# Fitting a nanobody around a tryptophan and its neighbors

A tryptophan stands out on this surface of the halobacterial output domain-containing protein from Haladaptatus, amid leucines, prolines and acidic residues. All structures and binding outcomes described here are computed predictions, not measurements.

Target sequence: MNNQSNMGKSERAICQFEGNDRPSETVLEAVATVEETEPWNLQPPLYGSLDPDALDSLLMSETPPEQVAFAYLGHDVTVGCDGHVIVE

Starting nanobody: QVQLQESGGGLVQAGGSLRLSCAASGTIGSFTLVGWYRQAPGKERELVAGITGSGRTYYADSVKSRFTISRDNAKNTVYLQMNSLKPEDTAVYYCAAHDYGYSYKYYWGQGTQVTVSS

Computed backbone of the complex, before any changes:
Amino acid sequence: MNNQSNMGKSERAICQFEGNDRPSETVLEAVATVEETEPWNLQPPLYGSLDPDALDSLLMSETPPEQVAFAYLGHDVTVGCDGHVIVE
Amino acid sequence: QVQLQESGGGLVQAGGSLRLSCAASGTIGSFTLVGWYRQAPGKERELVAGITGSGRTYYADSVKSRFTISRDNAKNTVYLQMNSLKPEDTAVYYCAAHDYGYSYKYYWGQGTQVTVSS
């Protein structure tokens, strides 16, 4: 029996979305930073690319995926279950 | 659907204070920016302060340190405390809600006049 194989990444041990913001809000703030604007100025809305409620439900679940990747505003966005966001 | 009602405007001497209230009916989600905008005669409406459902705040440079935005979740009400008022703060102040993750739409209140006399 190998319990170590179930602890391959840090997000498995502490992977729950942290902080005051929902995953979708964290994504919008990250994209807004790259776009050098405020989240409420982003056009079109995130909803057109990915349902913000669905993203939040998935990443805030009891057993979230390690990460979610999608396209938004010409960026490749990756958001991890630990709250890490990469905008390329 | 969100309906907004402003109150608290009026006439005040320069250096004085006013507190504006924006009472919301309906659900304000965590994505909703509730902002205070103002429009002086001959000028465009500008965002002066805002607060999101998660509590993140924004202030225009012209009002920083003098204005404070806050939310009372139990009353579903957003407040704008305006201190050290100047004649250039004279404007109609509007409360607006924007669900910026979901749509382009703003829901506007009717506005309340703030007049600051010298």

Residues are numbered sequentially along each chain, not by an antibody scheme. The tryptophan, target W40, initially meets binder L33 in CDR1, Y58 in CDR2, and H98 and Y100 in CDR3. Each mutant is made from the best design so far and compared with it.

## Around target W40

What happens when Y100Q puts glutamine in CDR3? Predicted binding is greatly reduced. Binder Y100 lies against target L28, P39 and W40, whereas the mutant cannot be placed reliably. A flexible, polar amide probably covers this nonpolar patch less well than a ring.

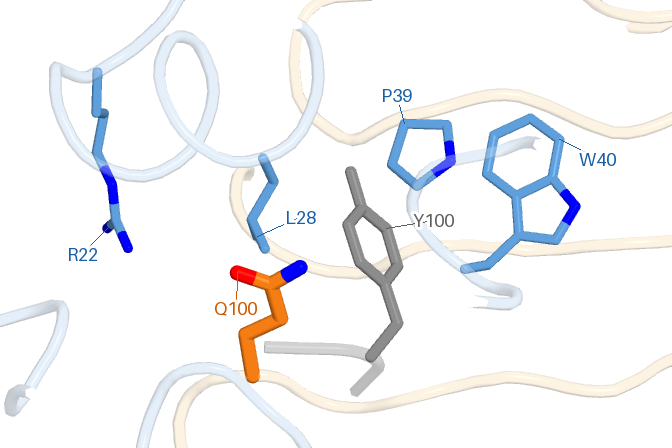
Y100Q is overlaid on the earlier pose near target L28, P39 and W40, with the old side chain gray, the new one orange and target residues blue. The close-ups each come from a single predicted structure, whose polar contacts are dashed; the discussion ignores those that don't recur across predictions.

How does Y58F with Y100N fare? The modelled interface deteriorates. Both binder tyrosines originally touch target W40; the first loses its hydroxyl and the second its ring. Losing the ring seems the likelier cost, but the mutant has no dependable pose and neither substitution is isolated.

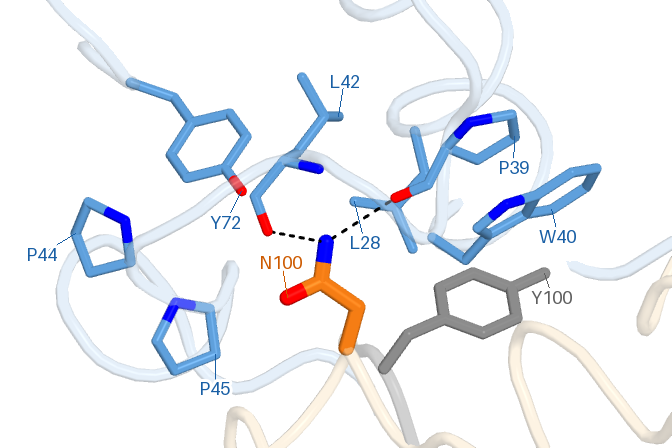
Y100N is shown with target residues including L28, P39 and W40.

What follows from L33I with Y58R? The pair is strongly disfavored by the calculation. Binder L33 and Y58 both rest on target W40. Moving a branch toward the backbone and exchanging a ring for a charge could each disturb that fit, though the mutant's placement is too uncertain to tell.

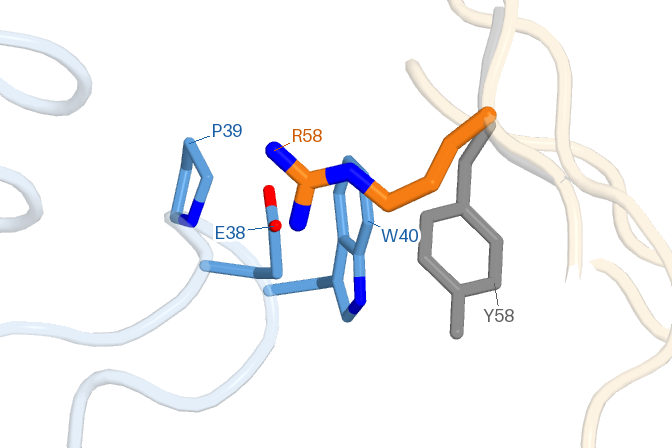
Y58R is overlaid on the earlier pose beside target E38, P39 and W40.

## The CDR3 backbone and CDR2

What does adding a methyl group through G101A do? The modelled interface improves greatly, and this becomes the best design so far. Binder A101 keeps glycine's hydrogen bonds from its backbone to those of target L46 and Y47, so these contacts do not explain the gain. Alanine may restrain the loop in a suitable shape or fill a small space.

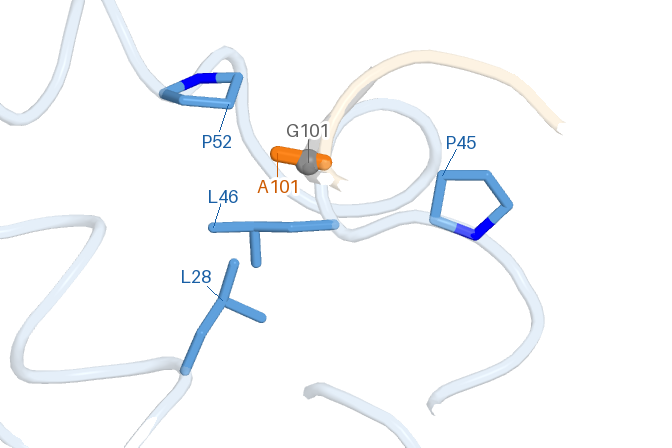
G101A is shown with target L28, P45, L46 and P52.

How does the design respond to T52P in CDR2? Predicted binding falls sharply. Proline touches target W40 as threonine did, but binder S30 loses its hydrogen bond to target R22, and binder F31 loses contact with target R22 and S24. In this sequence, the rigid proline may shift how neighboring CDR1 sits.

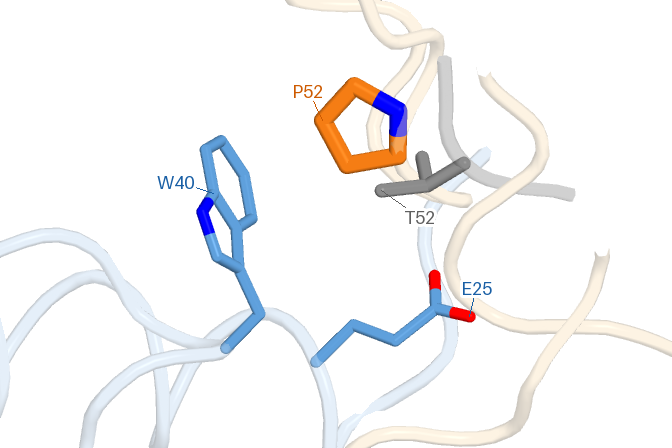
T52P is shown beside target E25 and W40.

What comes of introducing two tyrosines, R56Y and A101Y? The calculation strongly disfavors them. Binder R56 had touched target W40 and formed a salt bridge with target E29, which tyrosine cannot make. A ring at binder position 101 might also crowd the backbone pairing with target L46 and Y47. No reliable pose emerges to distinguish these possibilities.

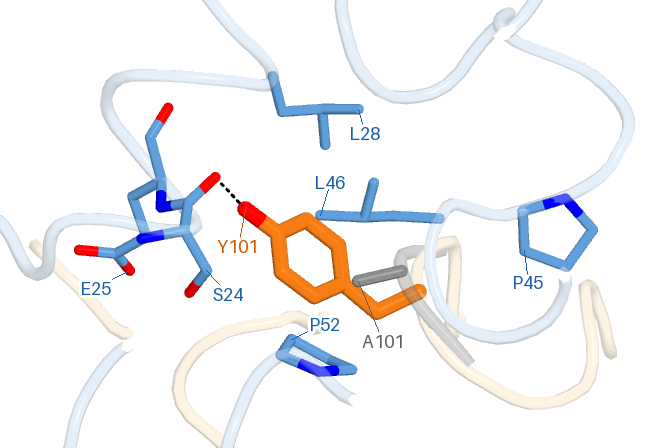
A101Y is shown with target residues including L28, L46 and P52.

What is the effect of Y100P with S103K in CDR3? The modelled interface deteriorates severely, and the binder's placement becomes uncertain. Binder S103 only grazed target P45, while binder Y100 covered target L28, P39 and W40. Proline removes that ring and constrains the backbone, making it the likelier cause, although lysine may contribute.

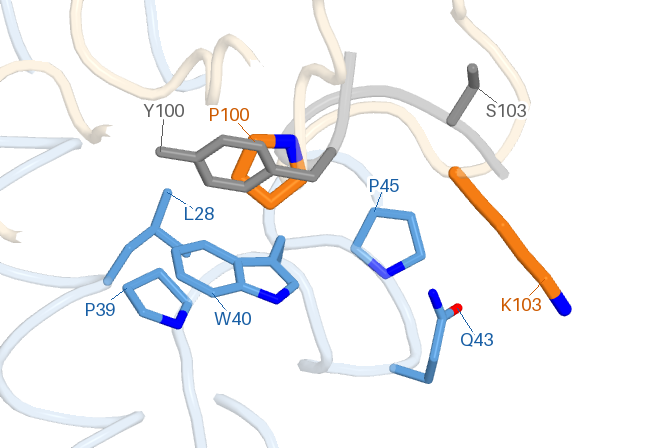
Y100P and S103K are shown with target L28, P39, W40, Q43 and P45.

## CDR1 and the helix bearing target S24

What happens when F31N exchanges a ring for an amide? Predicted binding is improved, and N31 is carried forward alongside A101. Binder F31 lay against target R22, S24, E25 and L28; asparagine hydrogen-bonds to S24 and still touches E25. This polar match appears to outweigh two losses: the hydrogen bond from binder S30 to target R22, and the contact of binder Y58 with target E38.

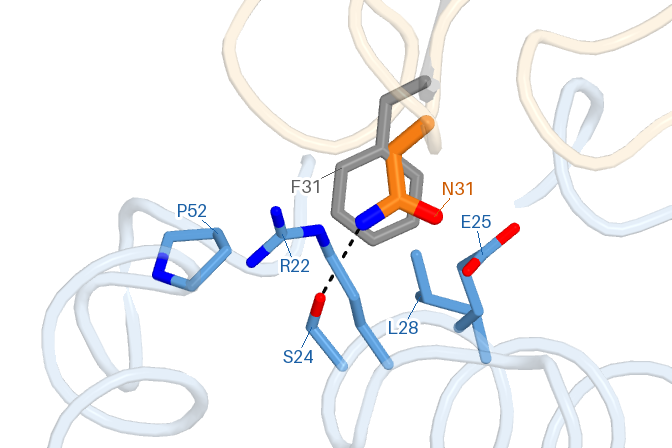
F31N is shown with target R22, S24, E25, L28 and P52.

How does N31I with Y100F compare? It is heavily disfavored by the calculation. Binder I31 cannot hydrogen-bond to target S24 and only brushes the surface, while binder F100 still covers target L28, P39 and W40. Binder S30 gains contact with target R22, and binder Y102 trades packing against target D53 for a hydrogen bond to its backbone. The lost S24 bond is a plausible cause, but the missing tyrosine hydroxyl could also matter.

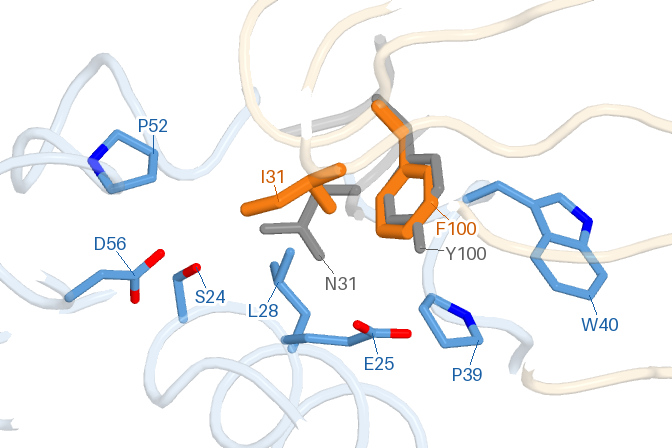
N31I and Y100F are shown with target residues including S24, E25, L28 and W40.

## Target D53, W40 and the surface between

What does Y102I change in CDR3? Predicted binding is essentially unchanged, so tyrosine stays. Binder Y102 touches target P52 and D53 and hydrogen-bonds to D53, whereas isoleucine just skims target P45 and Y47. The tyrosine's interactions may bring little net benefit, perhaps because water competes for the hydrogen bond.

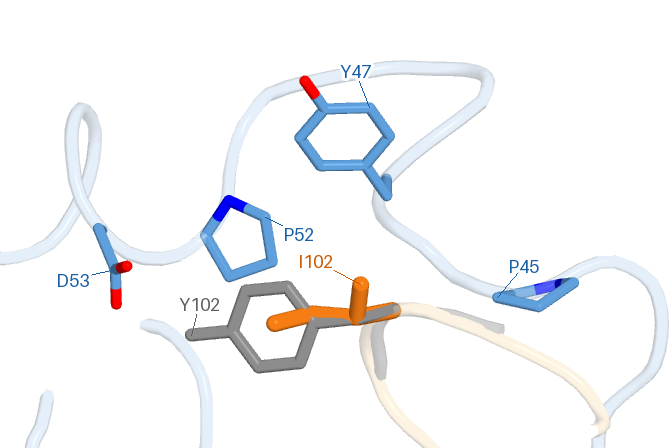
Y102I is shown with target P45, Y47, P52 and D53.

What results from pairing L33Y with Y58F? The modelled interface deteriorates markedly. Both new side chains still touch target W40. Binder N31 and Y100 gain hydrogen bonds to target E25, but binder S54 loses its own, and some packing against target E25 and D53 disappears. The bulkier residue at 33 may force this rearrangement, though Y58F cannot be excluded.

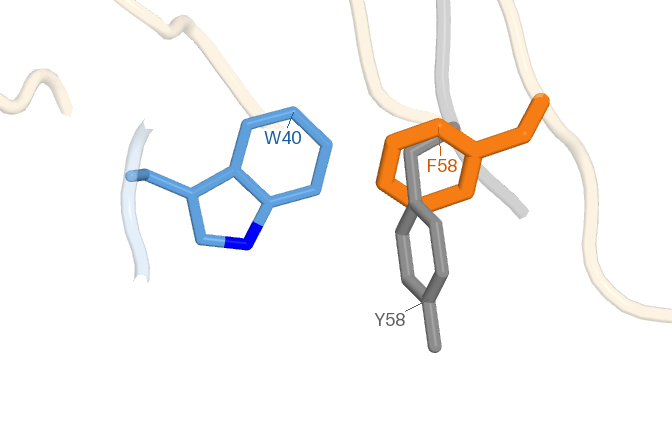
Y58F is shown beside target W40.

How does A101V affect the design? Predicted binding drops steeply. Binder A101 touches target P52 and pairs with the backbone of target L46 and Y47; valine touches target L28 instead and loses that pairing. Hydrogen bonds from binder N31 to target S24 and binder S54 to target E25 also vanish. There seems to be room for a methyl group, but not a branched side chain.

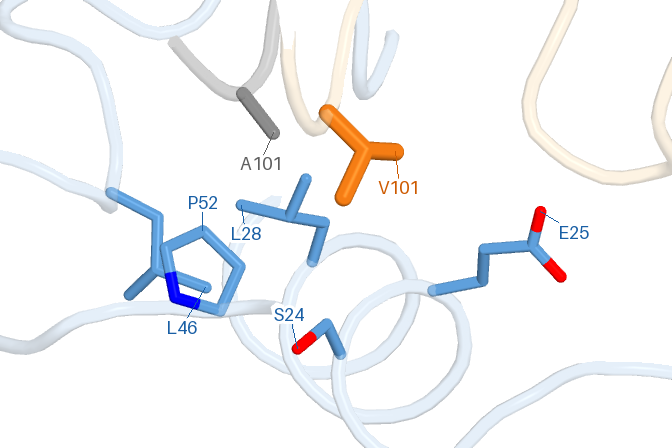
A101V is shown with target S24, E25, L28, L46 and P52.

What happens when T52P comes with Y102R? The modelled interface improves, and both substitutions enter the best design so far. Binder R102 replaces tyrosine's hydrogen bond to target D53 with a salt bridge and lies along target Y47 and P52. The binder's own P52 keeps contact with target W40, now joined by binder framework residue L47. Binder S30 reaches target R22, and binder N31 exchanges packing against target E25 for a hydrogen bond, while binder S54 loses one to that glutamate.

Since T52P alone was strongly disfavored, the new charge pair is a tempting explanation. However, that mutant still had F31, and Y102R is never tested alone, so the credit cannot be divided.

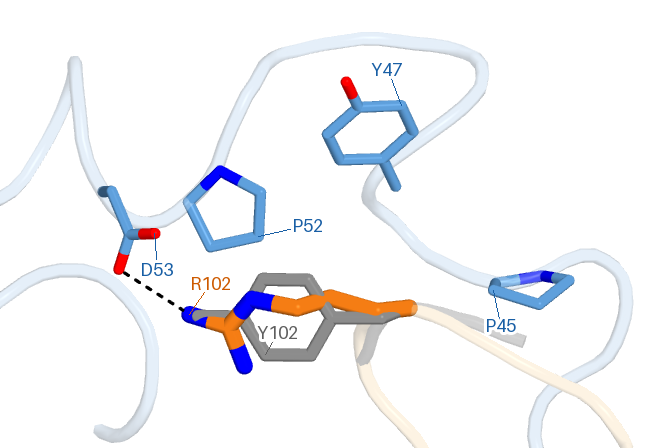
Y102R is shown with target P45, Y47, P52 and D53.

## The target loop from Q43 to P45

What does removing a hydroxyl through Y104F do? The calculation shows no clear preference, and Y104 is retained. Either ring at this CDR3 position rests against target Q43, P44 and P45, suggesting that the hydroxyl adds little.

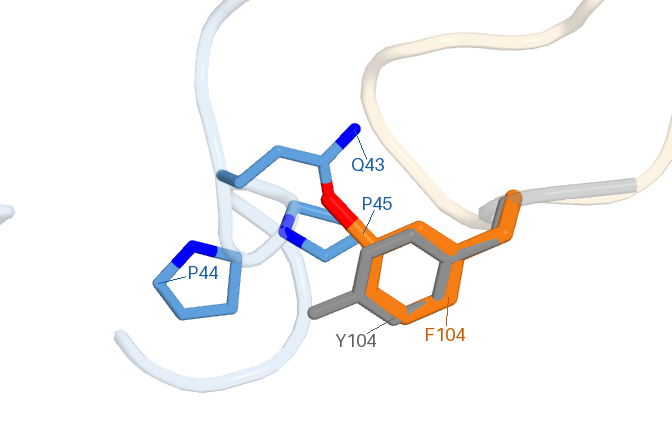
Y104F is shown with target Q43, P44 and P45.

What about Y104N, which removes the ring? Predicted binding stays about level, and the substitution is not kept. Asparagine exchanges the packing along the target loop for a hydrogen bond to target Q43, while binder H98 gains contact with target W40. These may compensate, or the position may simply contribute little.

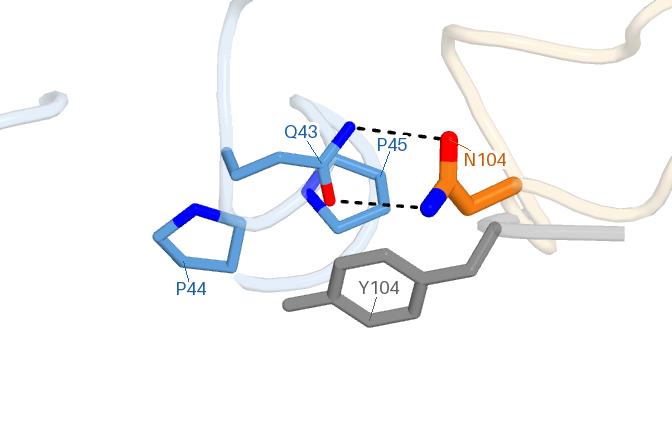
Y104N is shown with target Q43, P44 and P45.

## The nonpolar patch at target W40

How does a positive charge introduced by Y100R fare? It is strongly disfavored by the calculation. Binder Y100 now hydrogen-bonds to target E25 and lies against target E25, L28, P39 and W40, but the mutant has no trustworthy pose. Despite the nearby acid, arginine probably cannot reproduce the ring's fit.

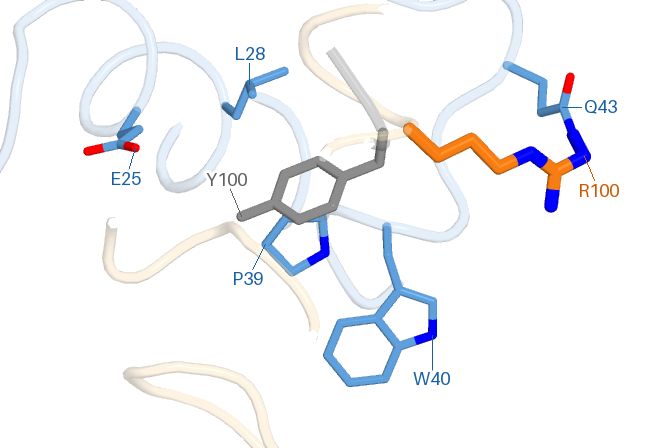
Y100R is shown with target E25, L28, P39, W40 and Q43.

What does L33R do in CDR1? Predicted binding is greatly reduced. Arginine touches target W40 as leucine did, and binder R102 gains a salt bridge with target D51. Yet binder L47 leaves target W40, binder Y58 leaves target E38, and binder S54 loses its backbone hydrogen bond to target E25. A long, charged side chain likely unsettles the packing around the tryptophan.

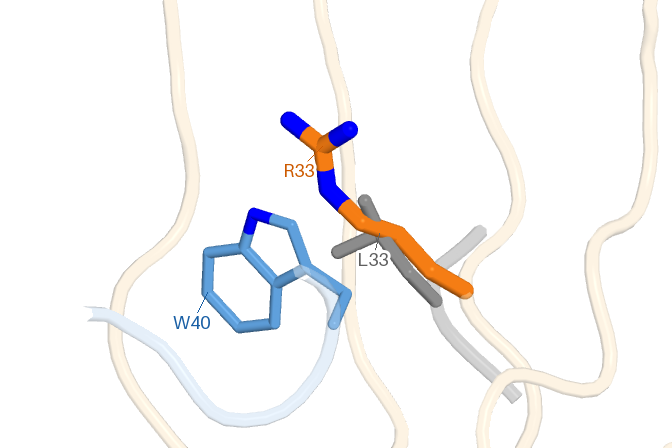
L33R is shown beside target W40.

## The interface as a whole

The best design overall carries F31N, T52P, G101A and Y102R. Its predicted binding is greatly improved over the start, and its interface is modelled with confidence.

Final sequence: QVQLQESGGGLVQAGGSLRLSCAASGTIGSNTLVGWYRQAPGKERELVAGIPGSGRTYYADSVKSRFTISRDNAKNTVYLQMNSLKPEDTAVYYCAAHDYARSYKYYWGQGTQVTVSS

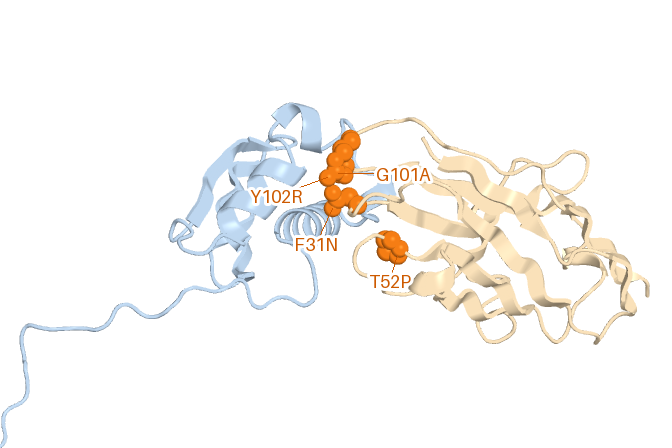
The whole final complex is shown with the target pale blue, the binder pale orange and side chains that differ from the start as orange spheres.

The predictions favor a largely nonpolar enclosure for target W40, supplied by binder L33, L47, P52, Y58 and Y100. Every mutant altering 33, 58 or 100 is disfavored, although 58 never changes alone. Proline at 52 is favored only in the company of N31 and R102. At binder position 101, alanine is preferred, being small enough to preserve backbone pairing with target L46 and Y47.

Around this center, the favored design offers polar partners: binder N31 for target S24 and E25, binder S54 for target E25 and E29, binder R56 for target E29 and E38, and binder R102 for target D53. Binder positions 102 and 104 tolerate quite different side chains. The predictions argue against branching or bulk at 101, longer or charged residues at 33, and giving up the tyrosine at 100.